Researcher: The target is a bacterial DUF5615 domain-containing protein: MKIYADENIERSIVEGLRRRRIEVISARELGYHGKSDEFHIKKASELKAVILTHDVDFIKMAQEAKANHCGIIFSHPKNVTIGQCIRDVELIVSILTDEDMQNHIEFL

The starting design is a 70-residue minibinder: QEEEEEEEFEELMKIKQGYRREFREKLDEAKKAKDKEALEEAVSLFREFYEFMKKYNDLFVEYYQRQQQQ

This is the structural model for those sequences.
């Protein structure tokens, strides 16, 4: 399972996941700051990656677009700390398959 | 009544976070002990929880969309 971290995901989350040997594609590292949510969804789909995001707009677009996506993991920073996010993503990656995540939103 | 629904939603979030923590601990213990049966049991329990929580996804979608409108 690959993770596509949008531009708003903290660097420490990206690094923490990589320390756990999880493949993370960082939009920030690729210079995709300022890109639309549509861009990120399309890019993640091309990469067959699960989106990791804090942005509620991804939830709305996934519901309204009715387009296929490879999965979204949503974390609100007010409700989920950086450390908790890393541990929960690690748990999901270790248990759920790419098929389980297809067109699915997992709320942390 | 609306306050009760908000409290129930926040409690549901706490329950979800707590279950994930418990499953992670069980998985770590099973891996450390190299206990394949305990590992398979922990995976099975997490998948049951995953399926149970999917029933509530629409409530989470509605909750976060309402927060965005503020």

Where do they meet?

Modeller: Two binder helices cover the target's helical residues L91 and I95, its strand around F107, and a patch including V56 and F74. Charged target residues such as D88, D100 and E106 also take part. All structures and binding effects here are computed, not measured. Each design is compared with the parent, the best one up to that point.

Researcher: Take F60→L/Y64→H in the binder. F60 rests on the target's F107, while Y64 touches V56, F74, H76 and F107 and hydrogen-bonds to N79.

Modeller: This is predicted to diminish binding. L60 still meets F107, but H64 keeps only F74 and F107. Smaller side chains may cover this aromatic patch less well, though either substitution could be responsible.

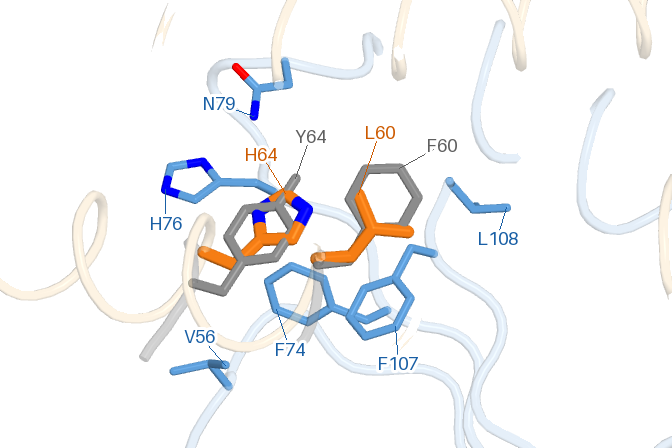
F60→L/Y64→H near target F74, H76 and F107, with old side chains gray, new ones orange and target residues blue. Here and below, any dashes link polar atoms that lie close in one sampled model; the text counts only contacts that most of the models share.

Researcher: What about R24→N/Y50→L? R24 pairs with the target's D88, beside the like-charged R87. Y50 contacts L96, D100 and H104, with a hydrogen bond to D100's backbone.

Modeller: Predicted binding is about level, and the parent stays. The binder shifts position: N24 hydrogen-bonds to Q84, and L50 only grazes E106, F107 and L108. New contacts may offset those lost.

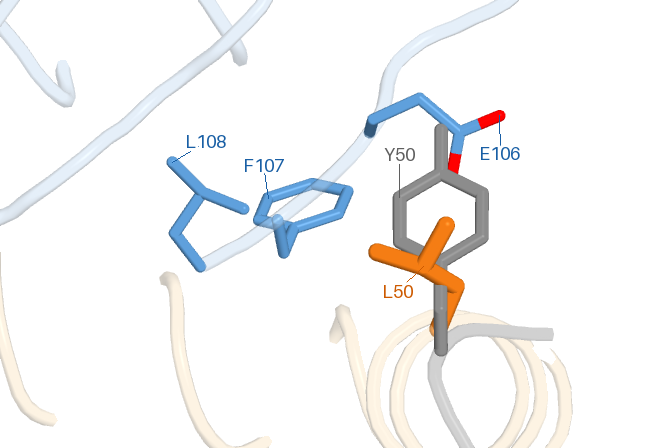
Y50→L near target E106, F107 and L108, with the old binder overlaid on the new pose.

Researcher: And M13→Q/L27→F? M13 brushes the target's N79, and L27 lies against I95.

Modeller: Again, little predicted change. Q13 hydrogen-bonds to the backbone of L108, and F27 spreads over L91, S94 and I95, but the added contacts bring no evident advantage.

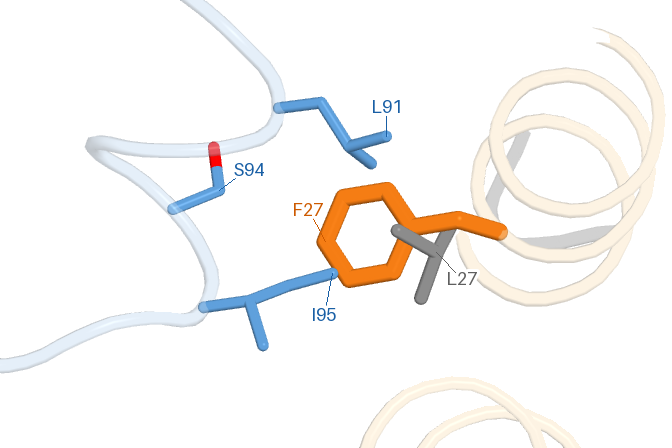
L27→F beside target L91, S94 and I95.

Researcher: Y64→N alone replaces the tyrosine lying among the target's V56, F74, H76 and F107.

Modeller: It is predicted to diminish binding. N64 touches only V56 and F74, and the hydrogen bond to N79 goes. A short amide probably cannot span the patch as a ring does.

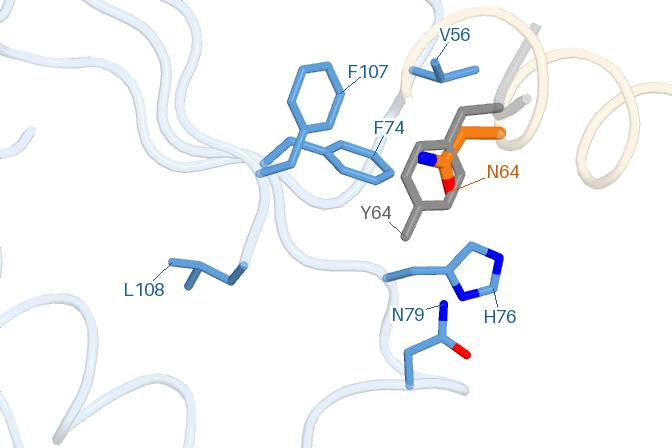
Y64→N with target V56, F74, H76, N79 and F107.

Researcher: Next is F23→V/V61→S. F23 has no consistent target contact, and V61 sits against I59, Q63 and F107.

Modeller: The pair is predicted to boost binding and becomes the parent. S61 hydrogen-bonds to Q63, V23 lightly touches L91 and I95, and the binder's K16 settles against F107. A small hydroxyl may suit the polar Q63, but the two effects cannot be separated.

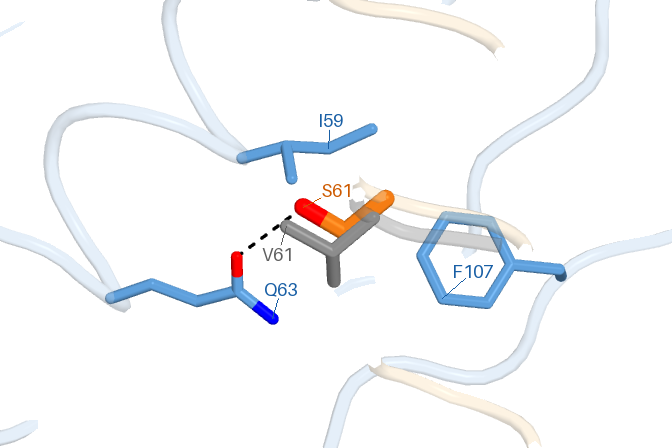
V61→S near target I59, Q63 and F107.

Researcher: What of Y50→V/Q65→I? Y50 contacts the target's L96 and H104 and bonds to D100's backbone. Q65 leans on K60.

Modeller: These are also predicted to boost binding, and both carry forward. V50 keeps L96, and I65 keeps K60. The binder's F46 gains I92 and its R47 now lies against I95, so removing tyrosine's bulk may let the helix seat better, although I65 could matter too.

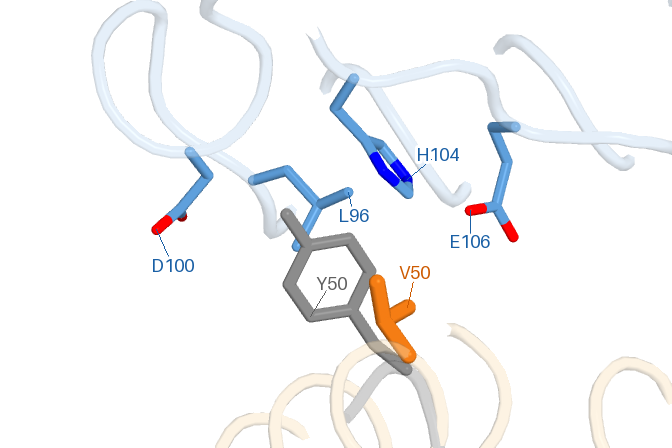
Y50→V with target L96, D100, H104 and E106.

Researcher: Then F9→M/F46→W. F9 skims the target's N79, while F46 nestles among L91, I92, I95 and L96.

Modeller: This is predicted to diminish binding sharply. M9 has no lasting contact, W46 loses I92, and the binder's R47 comes off I95. Tryptophan may be too large for this hydrophobic site, though M9 is not ruled out.

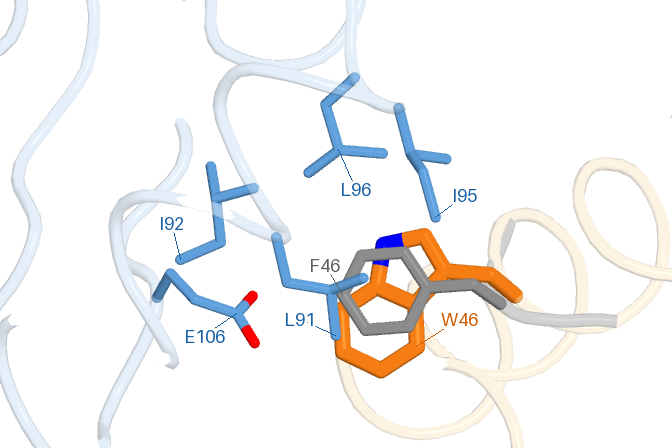
F46→W among target L91, I92, I95 and L96.

Researcher: How about F46→M/R47→L? F46 occupies that same site, and R47 touches the target's I95 and forms a salt bridge with D100.

Modeller: The pair is predicted to diminish binding greatly. M46 retains only I95 and L96, and L47 loses hold of the target. Poorer hydrophobic filling and the missing charge pair are both plausible causes.

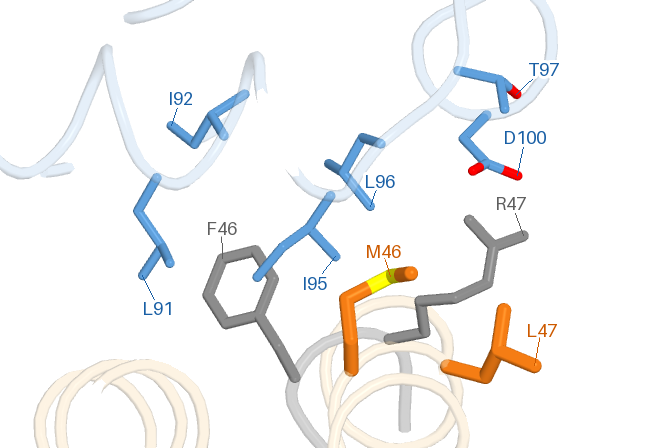
F46→M/R47→L near target L91, I92, I95, L96 and D100.

Researcher: Consider Q17→R. The glutamine hydrogen-bonds to the backbone of the target's N79.

Modeller: This single substitution is predicted to boost binding, giving a new parent. R17 bonds to the backbone of L108 instead. The binder's M13 and K16 now lie against F107, and K16 trades its backbone hydrogen bond for a salt bridge with E106. Arginine's reach and positive charge probably suit the target's C-terminal end.

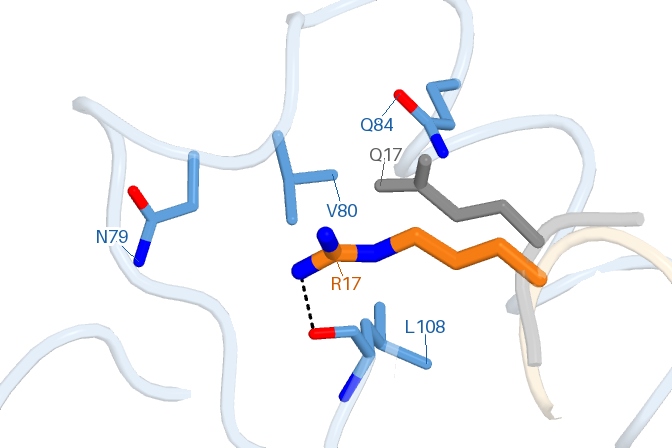
Q17→R with target N79, V80, Q84 and L108.

Researcher: And R21→E/F60→L? R21 makes no regular target contact, and F60 rests on F107.

Modeller: That is predicted to diminish binding. E21 stays clear of the target, L60 still touches F107, and the binder's V50 loses a contact it has in the parent, with H104. Both designs containing L60 fare worse, hinting that an aromatic ring suits F107, but neither isolates it.

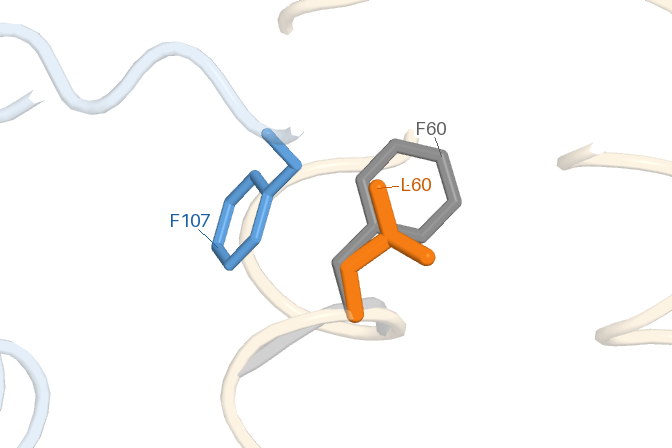
F60→L beside target F107.

Researcher: What about R24→M/V43→I? R24 lies between the target's R87 and D88, and V43 touches I95.

Modeller: Binding is predicted to hold about steady. M24 lies along R87, D88 and L91, and I43 keeps I95. Losing a salt bridge may be balanced by relieving repulsion.

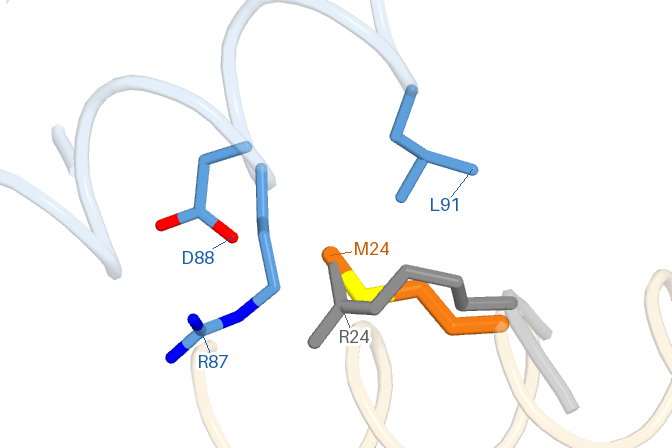
R24→M with target R87, D88 and L91.

Researcher: Now R20→H. R20 forms salt bridges with the target's D88 and E106, bonds to F107's backbone, and touches L91 and L108.

Modeller: It is predicted to diminish binding. H20 keeps only L91. Histidine is shorter and mostly uncharged, so it probably cannot link the acidic residues on helix and strand.

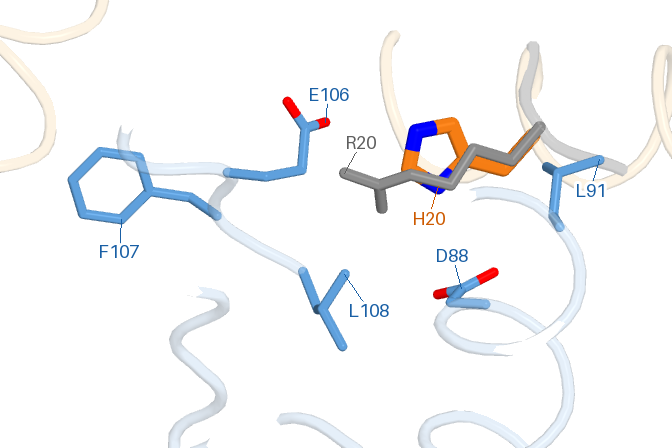
R20→H with target D88, L91, E106, F107 and L108.

Researcher: What does Y64→H do alone? In this parent, Y64 contacts the target's V56, I59, F74, H76 and F107 and bonds to N79.

Modeller: Predicted binding hardly moves, and Y64 stays. H64 keeps just F74 and F107. Since asparagine fares worse, a ring against these aromatics may be what counts, although that design had a different parent.

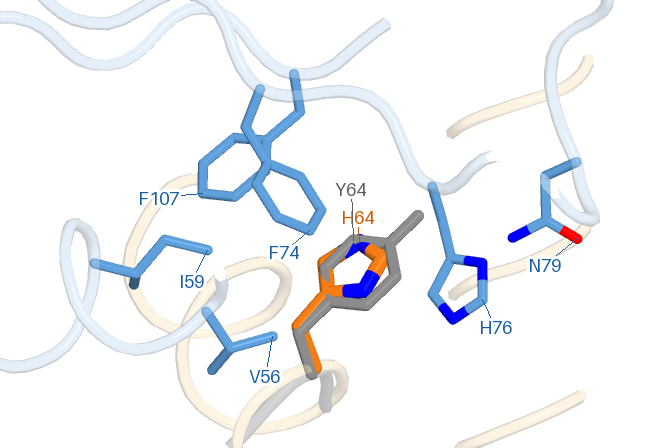
Y64→H with target V56, I59, F74, H76, N79 and F107.

Researcher: Next, R20→N/V50→A. R20 links the target's D88 and E106, and V50 touches L96 and H104.

Modeller: Together they are predicted to diminish binding severely. N20 retains only L91, A50 no longer reaches the target reliably, and the binder's F46 loses I92. Missing salt bridges probably hurt, as with histidine, and alanine may also leave a gap.

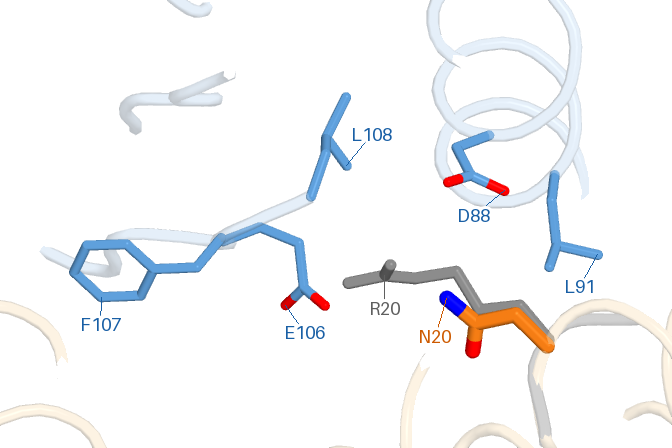
R20→N with target D88, L91, E106, F107 and L108.

Researcher: And R24→M by itself, replacing the arginine beside the target's R87 and D88?

Modeller: It leaves predicted binding essentially unchanged. M24 again contacts R87, D88 and L91, so this salt bridge appears dispensable.

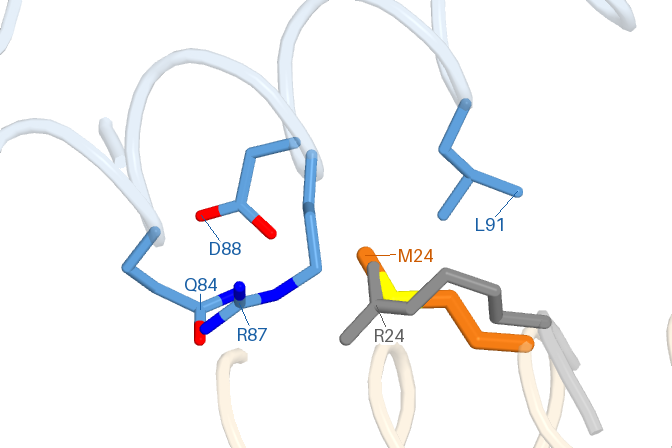
R24→M near target Q84, R87, D88 and L91.

Researcher: What about R17→E/S61→A? R17 bonds to the backbone of the target's L108, and S61 now only brushes I59, Q63 and F107.

Modeller: The combination is predicted to diminish binding. A61 touches Q63, but E17 has no stable contact. The binder's M13 and K16 slip off F107, and K16 loses E106. Because this undoes the gains seen with arginine, the charge reversal is the likelier cause.

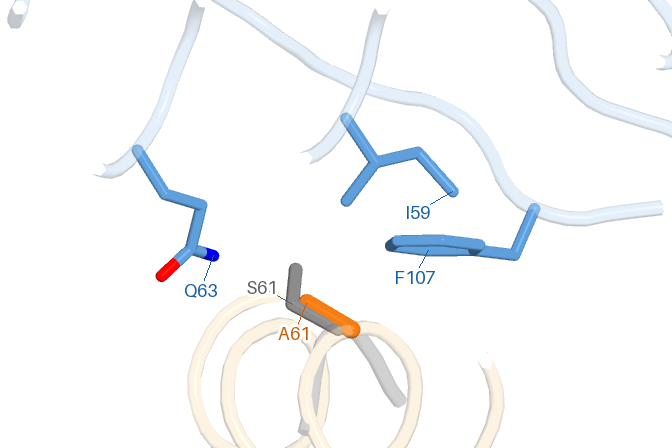
S61→A near target I59, Q63 and F107.

Researcher: Then E25→A, at a position with no persistent target contact.

Modeller: No real change in binding is predicted. A25 is also out of contact, which presumably explains it.

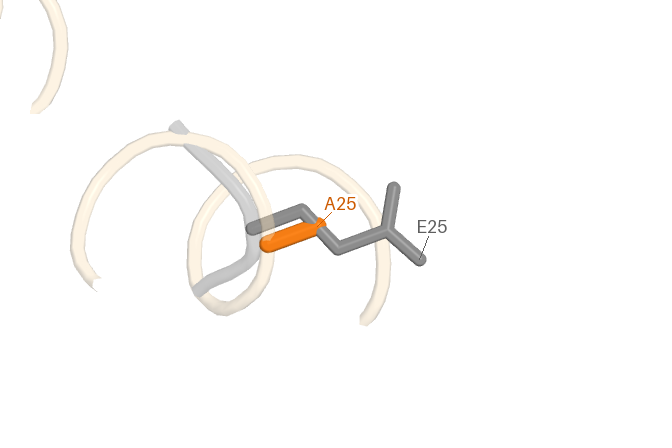
E25→A, with no target residue near enough to draw.

Researcher: And I65→D/Q68→E? I65 rests on the target's I59 and K60. Q68 touches V56 and hydrogen-bonds to D57 and K60.

Modeller: This is predicted to diminish binding. Both new acids form salt bridges with K60, but E68 sits near the negative D57, and position 65 loses I59. Repulsion and lost hydrophobic contact may outweigh the new pairs.

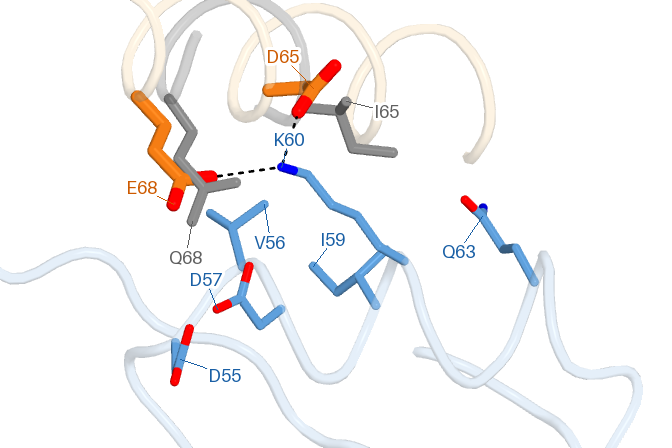
I65→D/Q68→E with target V56, D57, I59 and K60.

Researcher: Which design is best overall?

Modeller: The parent carrying Q17→R/F23→V/Y50→V/V61→S/Q65→I. It is predicted to bind far better than the start, with a confidently modelled interface.

Its sequence is: QEEEEEEEFEELMKIKRGYRREVREKLDEAKKAKDKEALEEAVSLFREFVEFMKKYNDLFSEYYIRQQQQ

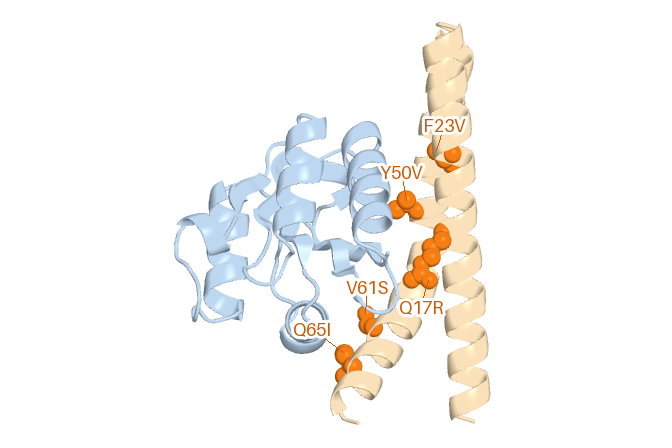
The final complex, with the target pale blue, the binder pale orange and side chains that differ from the start as orange spheres.

Researcher: So what does this target want from a binder?

Modeller: The predictions favor long, positive side chains on the first helix: R20 linking the target's D88 and E106, and R17 reaching L108, with the binder's K16 beside E106. On the second helix they favor F46 in the target's hydrophobic site from L91 to L96, R47 paired with D100, and a compact hydrophobic residue such as V50. Around the target's F107 and F74, they favor rings at binder positions 60 and 64. The binder's V23, S61 and I65 belong to improved designs, but like the preferences at 46, 47, 50 and 60, they rest on paired substitutions. Positions 24 and 25 look tolerant.

The predictions argue against shortening R20 and against asparagine at 64. With less certainty, they disfavor tryptophan or methionine at 46, an acid at 17, and acids at 65 and 68 near the target's D57.